Designing a minibinder against Bacillus OsmC

The starting design is a small helical binder that lays its second helix across a mostly helical patch of OsmC, the osmotically inducible protein from Bacillus.

Target: MSNLNVKLNAVWKGGVEGNGTIKSQYIDIPIAIGTEYGGNGEGASPKEILVSSVQACYVATLVSMVESRKLPVVSIEVDSEMVASDSSFDIIHYPRVVLSADATEKEVQSMQRVNEAADRACIVGNMIKKAGVEIEVKGKVSTL

Starting design: DEEEDERFLRLVRRIAERRAEEEGFSQEWVEAVVEQARDMLEDGKVEGKDEAMAERLVDNLRV

Predicted starting complex, target first:
């Protein structure tokens, strides 16, 4: 493991129907227990935060690959969702990448492969896969 | 040439495997690093085929 330390603080007020926050230098997330579990639902759930961490890793990996390949990217947007399965849940990433108008067909195809490859290179995603989570990528690449 | 490319890819793989062992990354990550390097070689995007370049390619995917 690198010598990176992650330190978070959580504060909670009230009971099950209460609210809390998780904070660090760069994180300020409201948390709450979902209404399906008797909470007020006015904050992020643990599963949402987990999916967000996988998404952050996917985006960072995607950006690093794009830069290394010098692809002519104009914009990157990624939506991610959790889909329940019988014994766990699955994650789907929807990367939407716009390339410059003069992007070549080879560059479009490279970008399509990068959308898939970023998931395989996603360290956080790979950790979650060990727990039985499946991750799928449904990417779109367009040009201006 | 092709022999030089294959030596470079073996070097990338060796470095990625060492990094994965040290940091607890999966074999899937190792394969993805090698695949990225292969794609970049095929696209003419690798500016050198030495150990320093291989380390850079591996470390760029430690995000």
């Amino acid at each position: 493991m690198s010598n990176l330390n992650v330190k978070l603080n959580a504060v909670w007020k009230g009971g099950v129907e209460g609210n809390g926050t998780i904070k660090s230098q760069y994180i300020d997330i409201p948390i709450a227990i979902g209404t399906e579990y008797g909470g007020n639902g006015e904050g992020a759930s643990p599963k949402e935060i987990l999916v967000s961490s996988v998404q952050a890793c996917y985006v960072a990996t995607l950006v690093s690959m794009v830069e290394s390949r010098k692809l002519p990217v104009v914009s990157i947007e990624v939506d991610s969702e959790m889909v329940a399965s019988d014994s766990s849940f699955d994650i789907i990433h929807y990367p939407r990448v716009v390339l410059s108008a003069d992007a070549t067909e080879k560059e479009v195809q490279s970008m399509q492969r990068v959308n898939e490859a970023a998931d395989r290179a996603c360290i956080v995603g790979n950790m979650i896969k060990k727990a039985g989570v499946e991750i799928e990528v449904k990417g779109k690449v367009s040009t201006l | 040439d092709e022999e030089e490319d294959e030596r470079f890819l073996r070097l990338v793989r060796r470095i990625a495997e060492r990094r994965a062992e040290e940091e607890g990354f999966s074999q899937e990550w190792v394969e993805a690093v090698v695949e990225q390097a292969r794609d970049m070689l095929e696209d003419g995007k690798v500016e050198g085929k030495d150990e320093a370049m291989a380390e850079r390619l591996v470390d760029n995917l430690r995000v």

The binder's Phe25 and Trp29 rest against the target's Ile123, with Trp29 also reaching Ala121. Near the binder's C-terminus, Leu61 meets the target's Met65, and Val63 meets Ala60 and Thr61. Acidic binder residues pair with the target's Arg69, Lys70, Lys106, Arg113, Arg120 and Lys129. All structures and binding outcomes here come from computation, and none has been measured. Each round makes replacements in the current lead and is compared with it.

The first round, E22F+E28M+D39S, is predicted to impair binding. The variant has no reliable pose, so its contacts are unknown. In the lead, Glu22 only grazes the target, but Glu28 forms a salt bridge with the target's Lys129, and Asp39 with Arg69 and Arg113. Removing those charges is a plausible cost. The starting design stays.

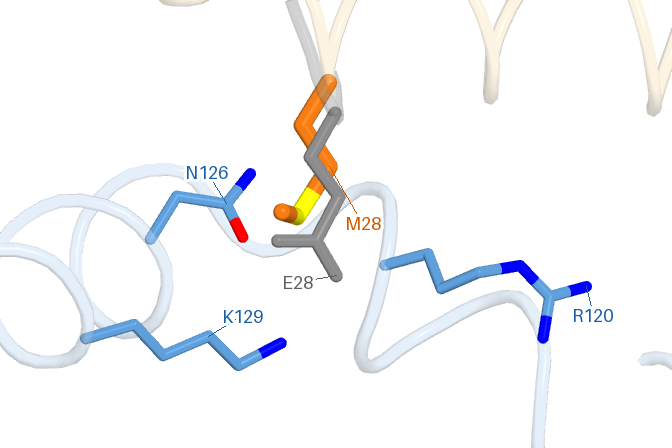
E28M near the target's Arg120, Asn126 and Lys129, with the old side chain gray, the new one orange and target residues blue. Dashes in these pictures mark polar contacts in a single prediction; some don't hold up in repeat predictions, and the text doesn't count them.

With S26R+E35K+D43E, predicted binding is greatly impaired, and again the placement is uncertain. Ser26 had a hydrogen bond to the target's Asn126, while Glu35 and Asp43 paired with its Arg120 and Lys106. Two new positive charges facing a basic surface may be repelled. The variant is dropped.

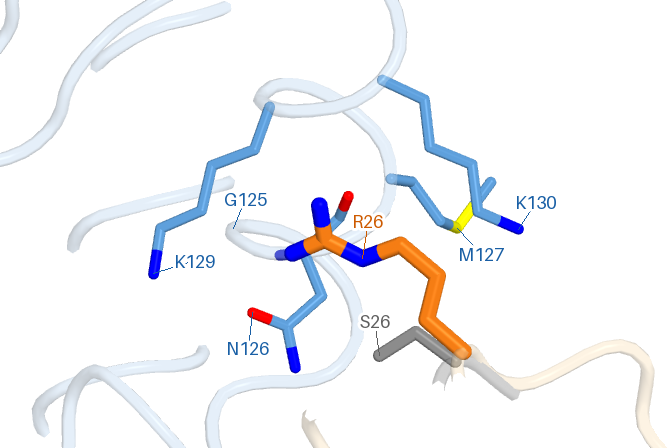
S26R laid onto the earlier design's pose, near the target's Asn126, Lys129 and Lys130.

M40E+R62E is predicted to impair binding severely and is set aside, with no dependable pose. Met40, in the second helix, lay against the target's Ser68, whereas Arg62 was peripheral. Burying a charge in place of methionine could be the problem, though the pair is not separated.

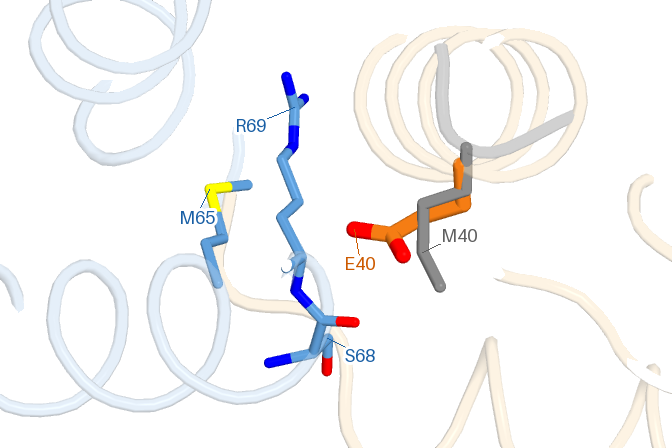
M40E laid onto the earlier design's pose, beside the target's Met65, Ser68 and Arg69.

A large impairment is predicted for A32K+K45M, which also fails to settle on the target and is discarded. Ala32 sat against the target's Arg120 and Ala121, where a long, positive lysine would probably be crowded and repelled. Lys45, in a loop, only brushed the target's Arg69 and Lys70.

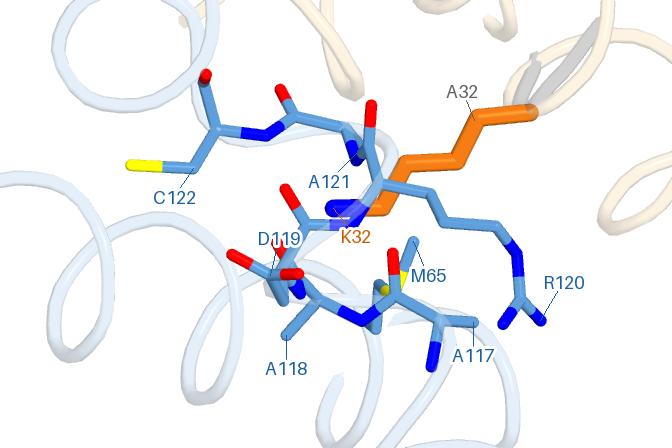
A32K laid onto the earlier design's pose, near the target's Arg120 and Ala121.

E28D+W29I is predicted to impair binding sharply, leaving no trustworthy pose and the lead unchanged. Aspartate keeps the charge of Glu28 but has less reach toward the target's Lys129. Isoleucine offers much less surface than Trp29 for covering the target's Ala121 and Ile123. Either change could matter.

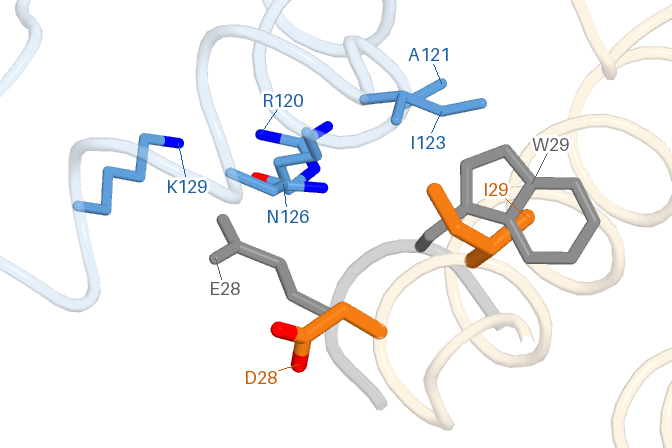
W29I and E28D with the target's Ala121, Ile123, Asn126 and Lys129.

E35Y+V63F is predicted to improve binding and becomes the current lead. At the binder's tip, Phe63 lies against the target's Ala60 and Ser64, where valine met Ala60 and Thr61. A broad ring may cover these small side chains better. Tyr35 gives up the salt bridge to the target's Arg120 and only skims it and Arg113, while the binder's Gln36 loses its hydrogen bond to Arg69. The contacts point toward Phe63 without proving it responsible.

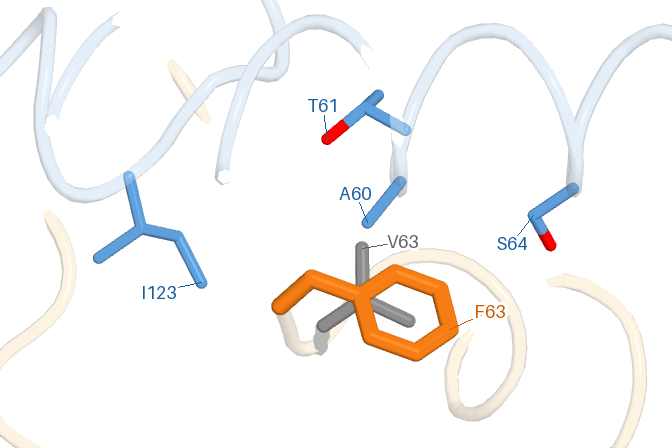
V63F beside the target's Ala60, Thr61, Ser64 and Ile123.

E23N+K45Q leaves predicted binding essentially unchanged. In the current lead, Glu23 hydrogen-bonds to the target's Ser2, and Lys45 to the backbone of Arg69. Asn23 makes no lasting contact, and Gln45 simply leans on Arg69. Both bonds appear dispensable, but the lead is retained.

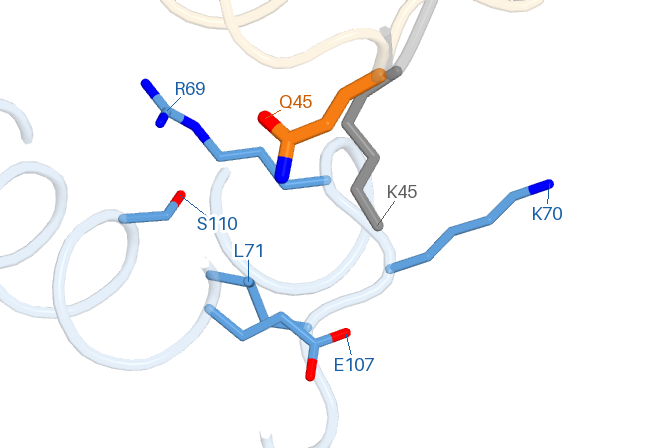
K45Q near the target's Arg69 and Lys70.

D43E+E47R likewise makes little difference to predicted binding and is not kept. Asp43 now pairs with the target's Arg113, and the longer glutamate also reaches Arg69 and Ser110. Arg47, however, loses the salt bridge that Glu47 made with the target's Lys70. A gain and a loss may cancel, or both may be minor.

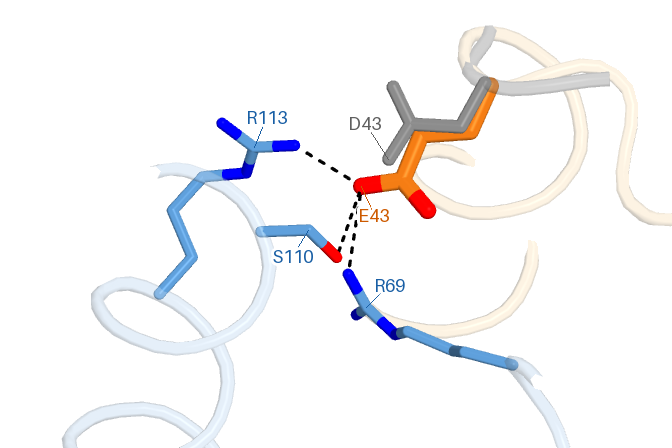
D43E with the target's Arg69, Ser110 and Arg113.

For E23Q+S26D, predicted binding stays about level, and the lead stands. Gln23 drops the bond to the target's Ser2. Asp26 forms a salt bridge with the target's Lys130, which serine hardly reached, but the binder's Glu28 loses its bridge to Lys129. One charge pair at the edge seems to replace another.

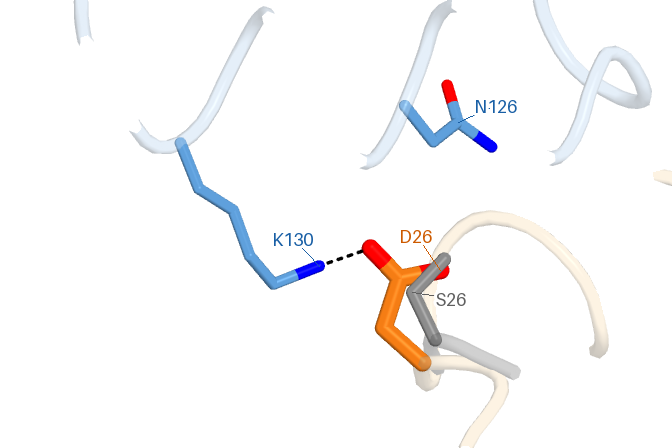
S26D beside the target's Asn126 and Lys130.

S26A+Q36D+R62E is predicted to improve binding, and all three replacements carry forward. Asp36 keeps the glutamine's contact with the target's Met65 and adds a salt bridge to Arg69. Ala26 and Glu62 remain marginal, although Glu62 makes the binder more negative. Elsewhere, the binder's Phe63 gains contact with Thr61, Asp43 with Lys106 and Lys45 with Arg69, while Glu28 loses its bridge to Lys129 and Asp39 lies less snugly on Arg69. Asp36 is the likeliest contributor, but it is not tested alone.

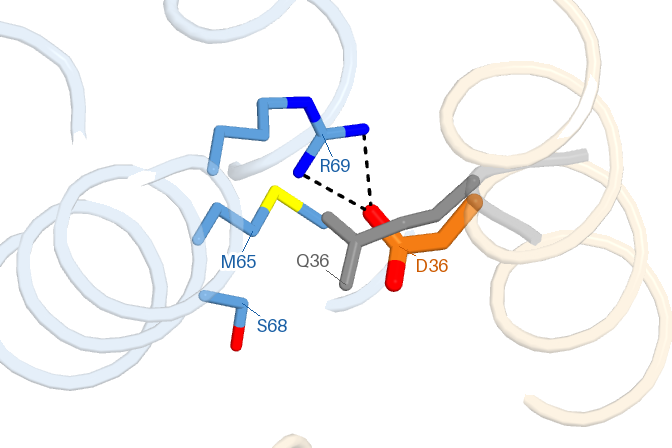
Q36D with the target's Met65, Ser68 and Arg69.

Y35E, restoring the starting residue, is predicted to improve binding and gives the new lead. Tyr35 had come to rest on the target's Ala117, whereas Glu35 has no persistent partner, so direct contacts do not explain the gain. General attraction to the nearby target arginines might. The result also suggests that Phe63 drove the earlier gain from E35Y+V63F.

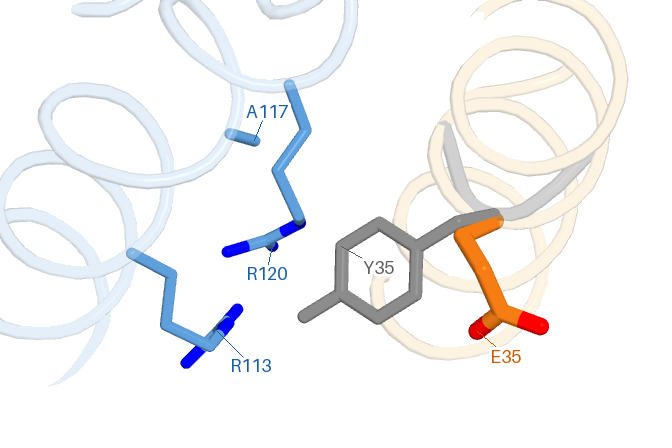
Y35E near the target's Arg113, Ala117 and Arg120.

D1S+W29F+D36H is predicted to impair binding heavily and is rejected. Position 1 is out of steady contact either way. Phe29 keeps the target's Ile123 but no longer reaches Ala121. His36 still meets Met65 and Arg69, but a hydrogen bond replaces the salt bridge. The binder's Met40, Lys45 and Asn60 also lose contacts around the target's Ser68 and Arg69, and gains at Asp39 and Asp43 apparently do not compensate. The smaller ring and the missing charge are both suspects.

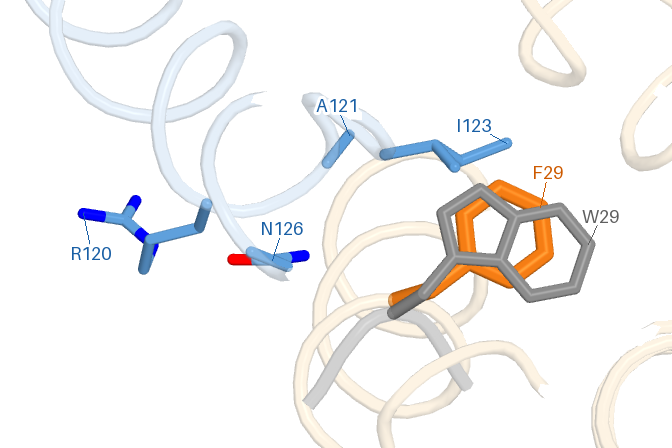
W29F with the target's Arg120, Ala121, Ile123 and Asn126.

Predicted binding is strongly impaired by L61I+F63P, so the lead holds. Ile61 contacts the target's Met65 as leucine did. Pro63 makes only glancing contacts where Phe63 covered the target's Ala60, Thr61 and Ser64. Losing that cover probably outweighs a new hydrogen bond from the binder's Asp43 to Ser110, though isoleucine's branching could also hurt.

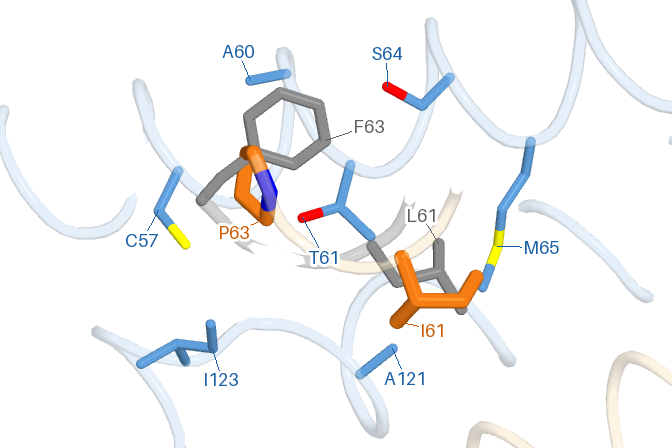
F63P and L61I near the target's Ala60, Thr61, Ser64 and Met65.

A32W alone is predicted to impair binding greatly and is not adopted. Tryptophan contacts the target's Arg120 and Ala121 just as alanine did, but the binder's Trp29 loses its hold on Ala121. Asp43 again picks up the target's Ser110. The added bulk seems to displace the neighboring ring, consistent with the poor outcome of the Lys32 variant.

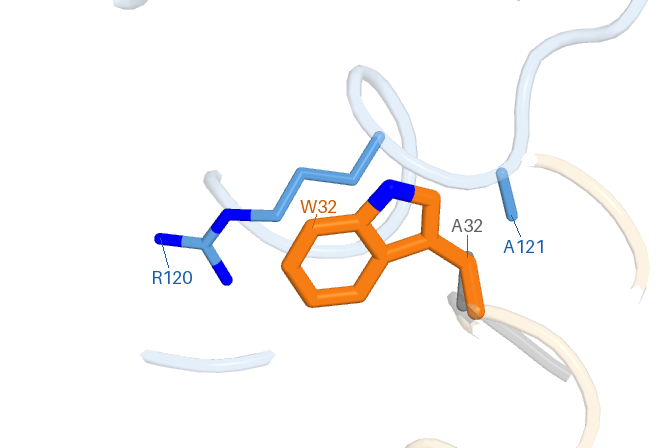
A32W against the target's Arg120 and Ala121.

E28Y is predicted to impair binding and is also left behind. Tyr28 settles against the target's Asn126, which Glu28 by now only grazes. Meanwhile, the binder's Trp29 loses Ala121 and its Ala32 loses Arg120. The new edge contact may shift the helix off better ones, and it also costs a negative charge.

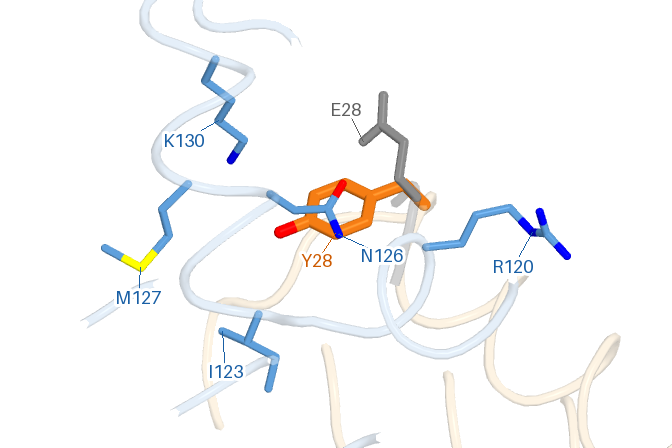
E28Y near the target's Arg120, Ile123 and Asn126.

D36P+K45D is predicted to impair binding drastically, with no reliable pose, and the lead is kept. Asp36 contacted the target's Met65 and Arg69, and Lys45 lay along Arg69 and bonded to its backbone. Proline removes the salt bridge and probably distorts the second helix. Aspartate at 45 cannot reproduce lysine's bond and may add to the damage.

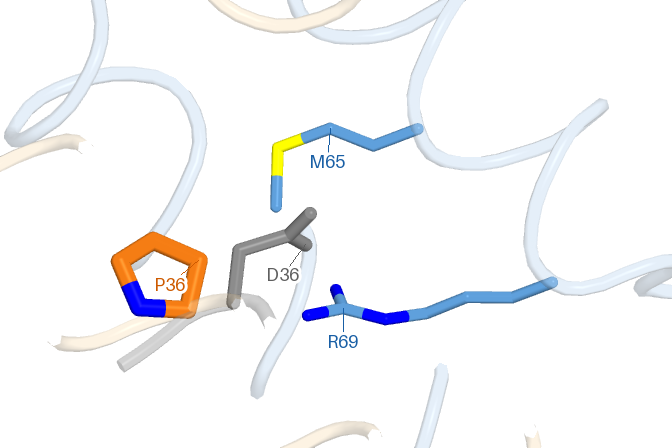
D36P beside the target's Met65 and Arg69.

The best design overall is the lead reached with Y35E, which differs from the start by S26A+Q36D+R62E+V63F. It is predicted to bind far better than the start, with a confidently modelled interface.

Final design: DEEEDERFLRLVRRIAERRAEEEGFAQEWVEAVVEDARDMLEDGKVEGKDEAMAERLVDNLEF

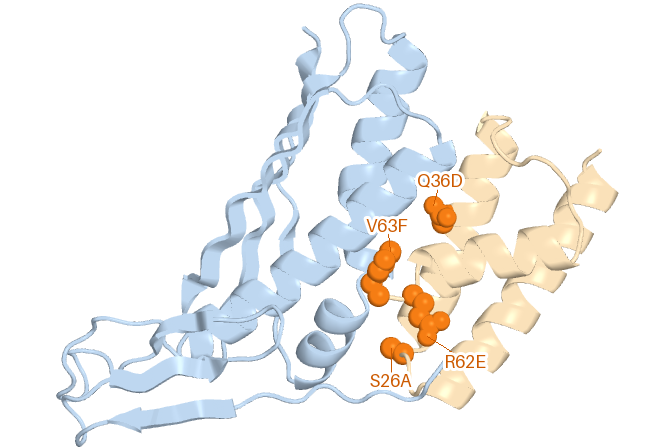
The final complex, with the target pale blue, the binder pale orange and side chains that differ from the start as orange spheres.

The predictions favor a binder with nonpolar anchors on either side of an acidic helix face. On one side, Phe25 and a large Trp29 cover the target's Ile123, with Trp29 extending to Ala121 and a small Ala32 leaving it room. On the other, aromatic Phe63 covers the target's Ala60, Thr61 and Ser64, and Leu61 meets Met65. Between them, the binder's Asp36, Asp39 and Asp43 engage Arg69 and Arg113, supported by nonpolar Met40 against Ser68 and by Asn60 bonding to Ser64 and Ser68. Glutamate is preferred to tyrosine at binder positions 28 and 35, even without a steady salt bridge, while positions 23 and 26 look more tolerant. Bulk at 32 is disfavored. On the weaker evidence of combined replacements, so are a smaller side chain at 29, proline at 36 or 63, a charge at 40, loss of the acids at 36 and 39, and new positive charges facing the target's basic residues.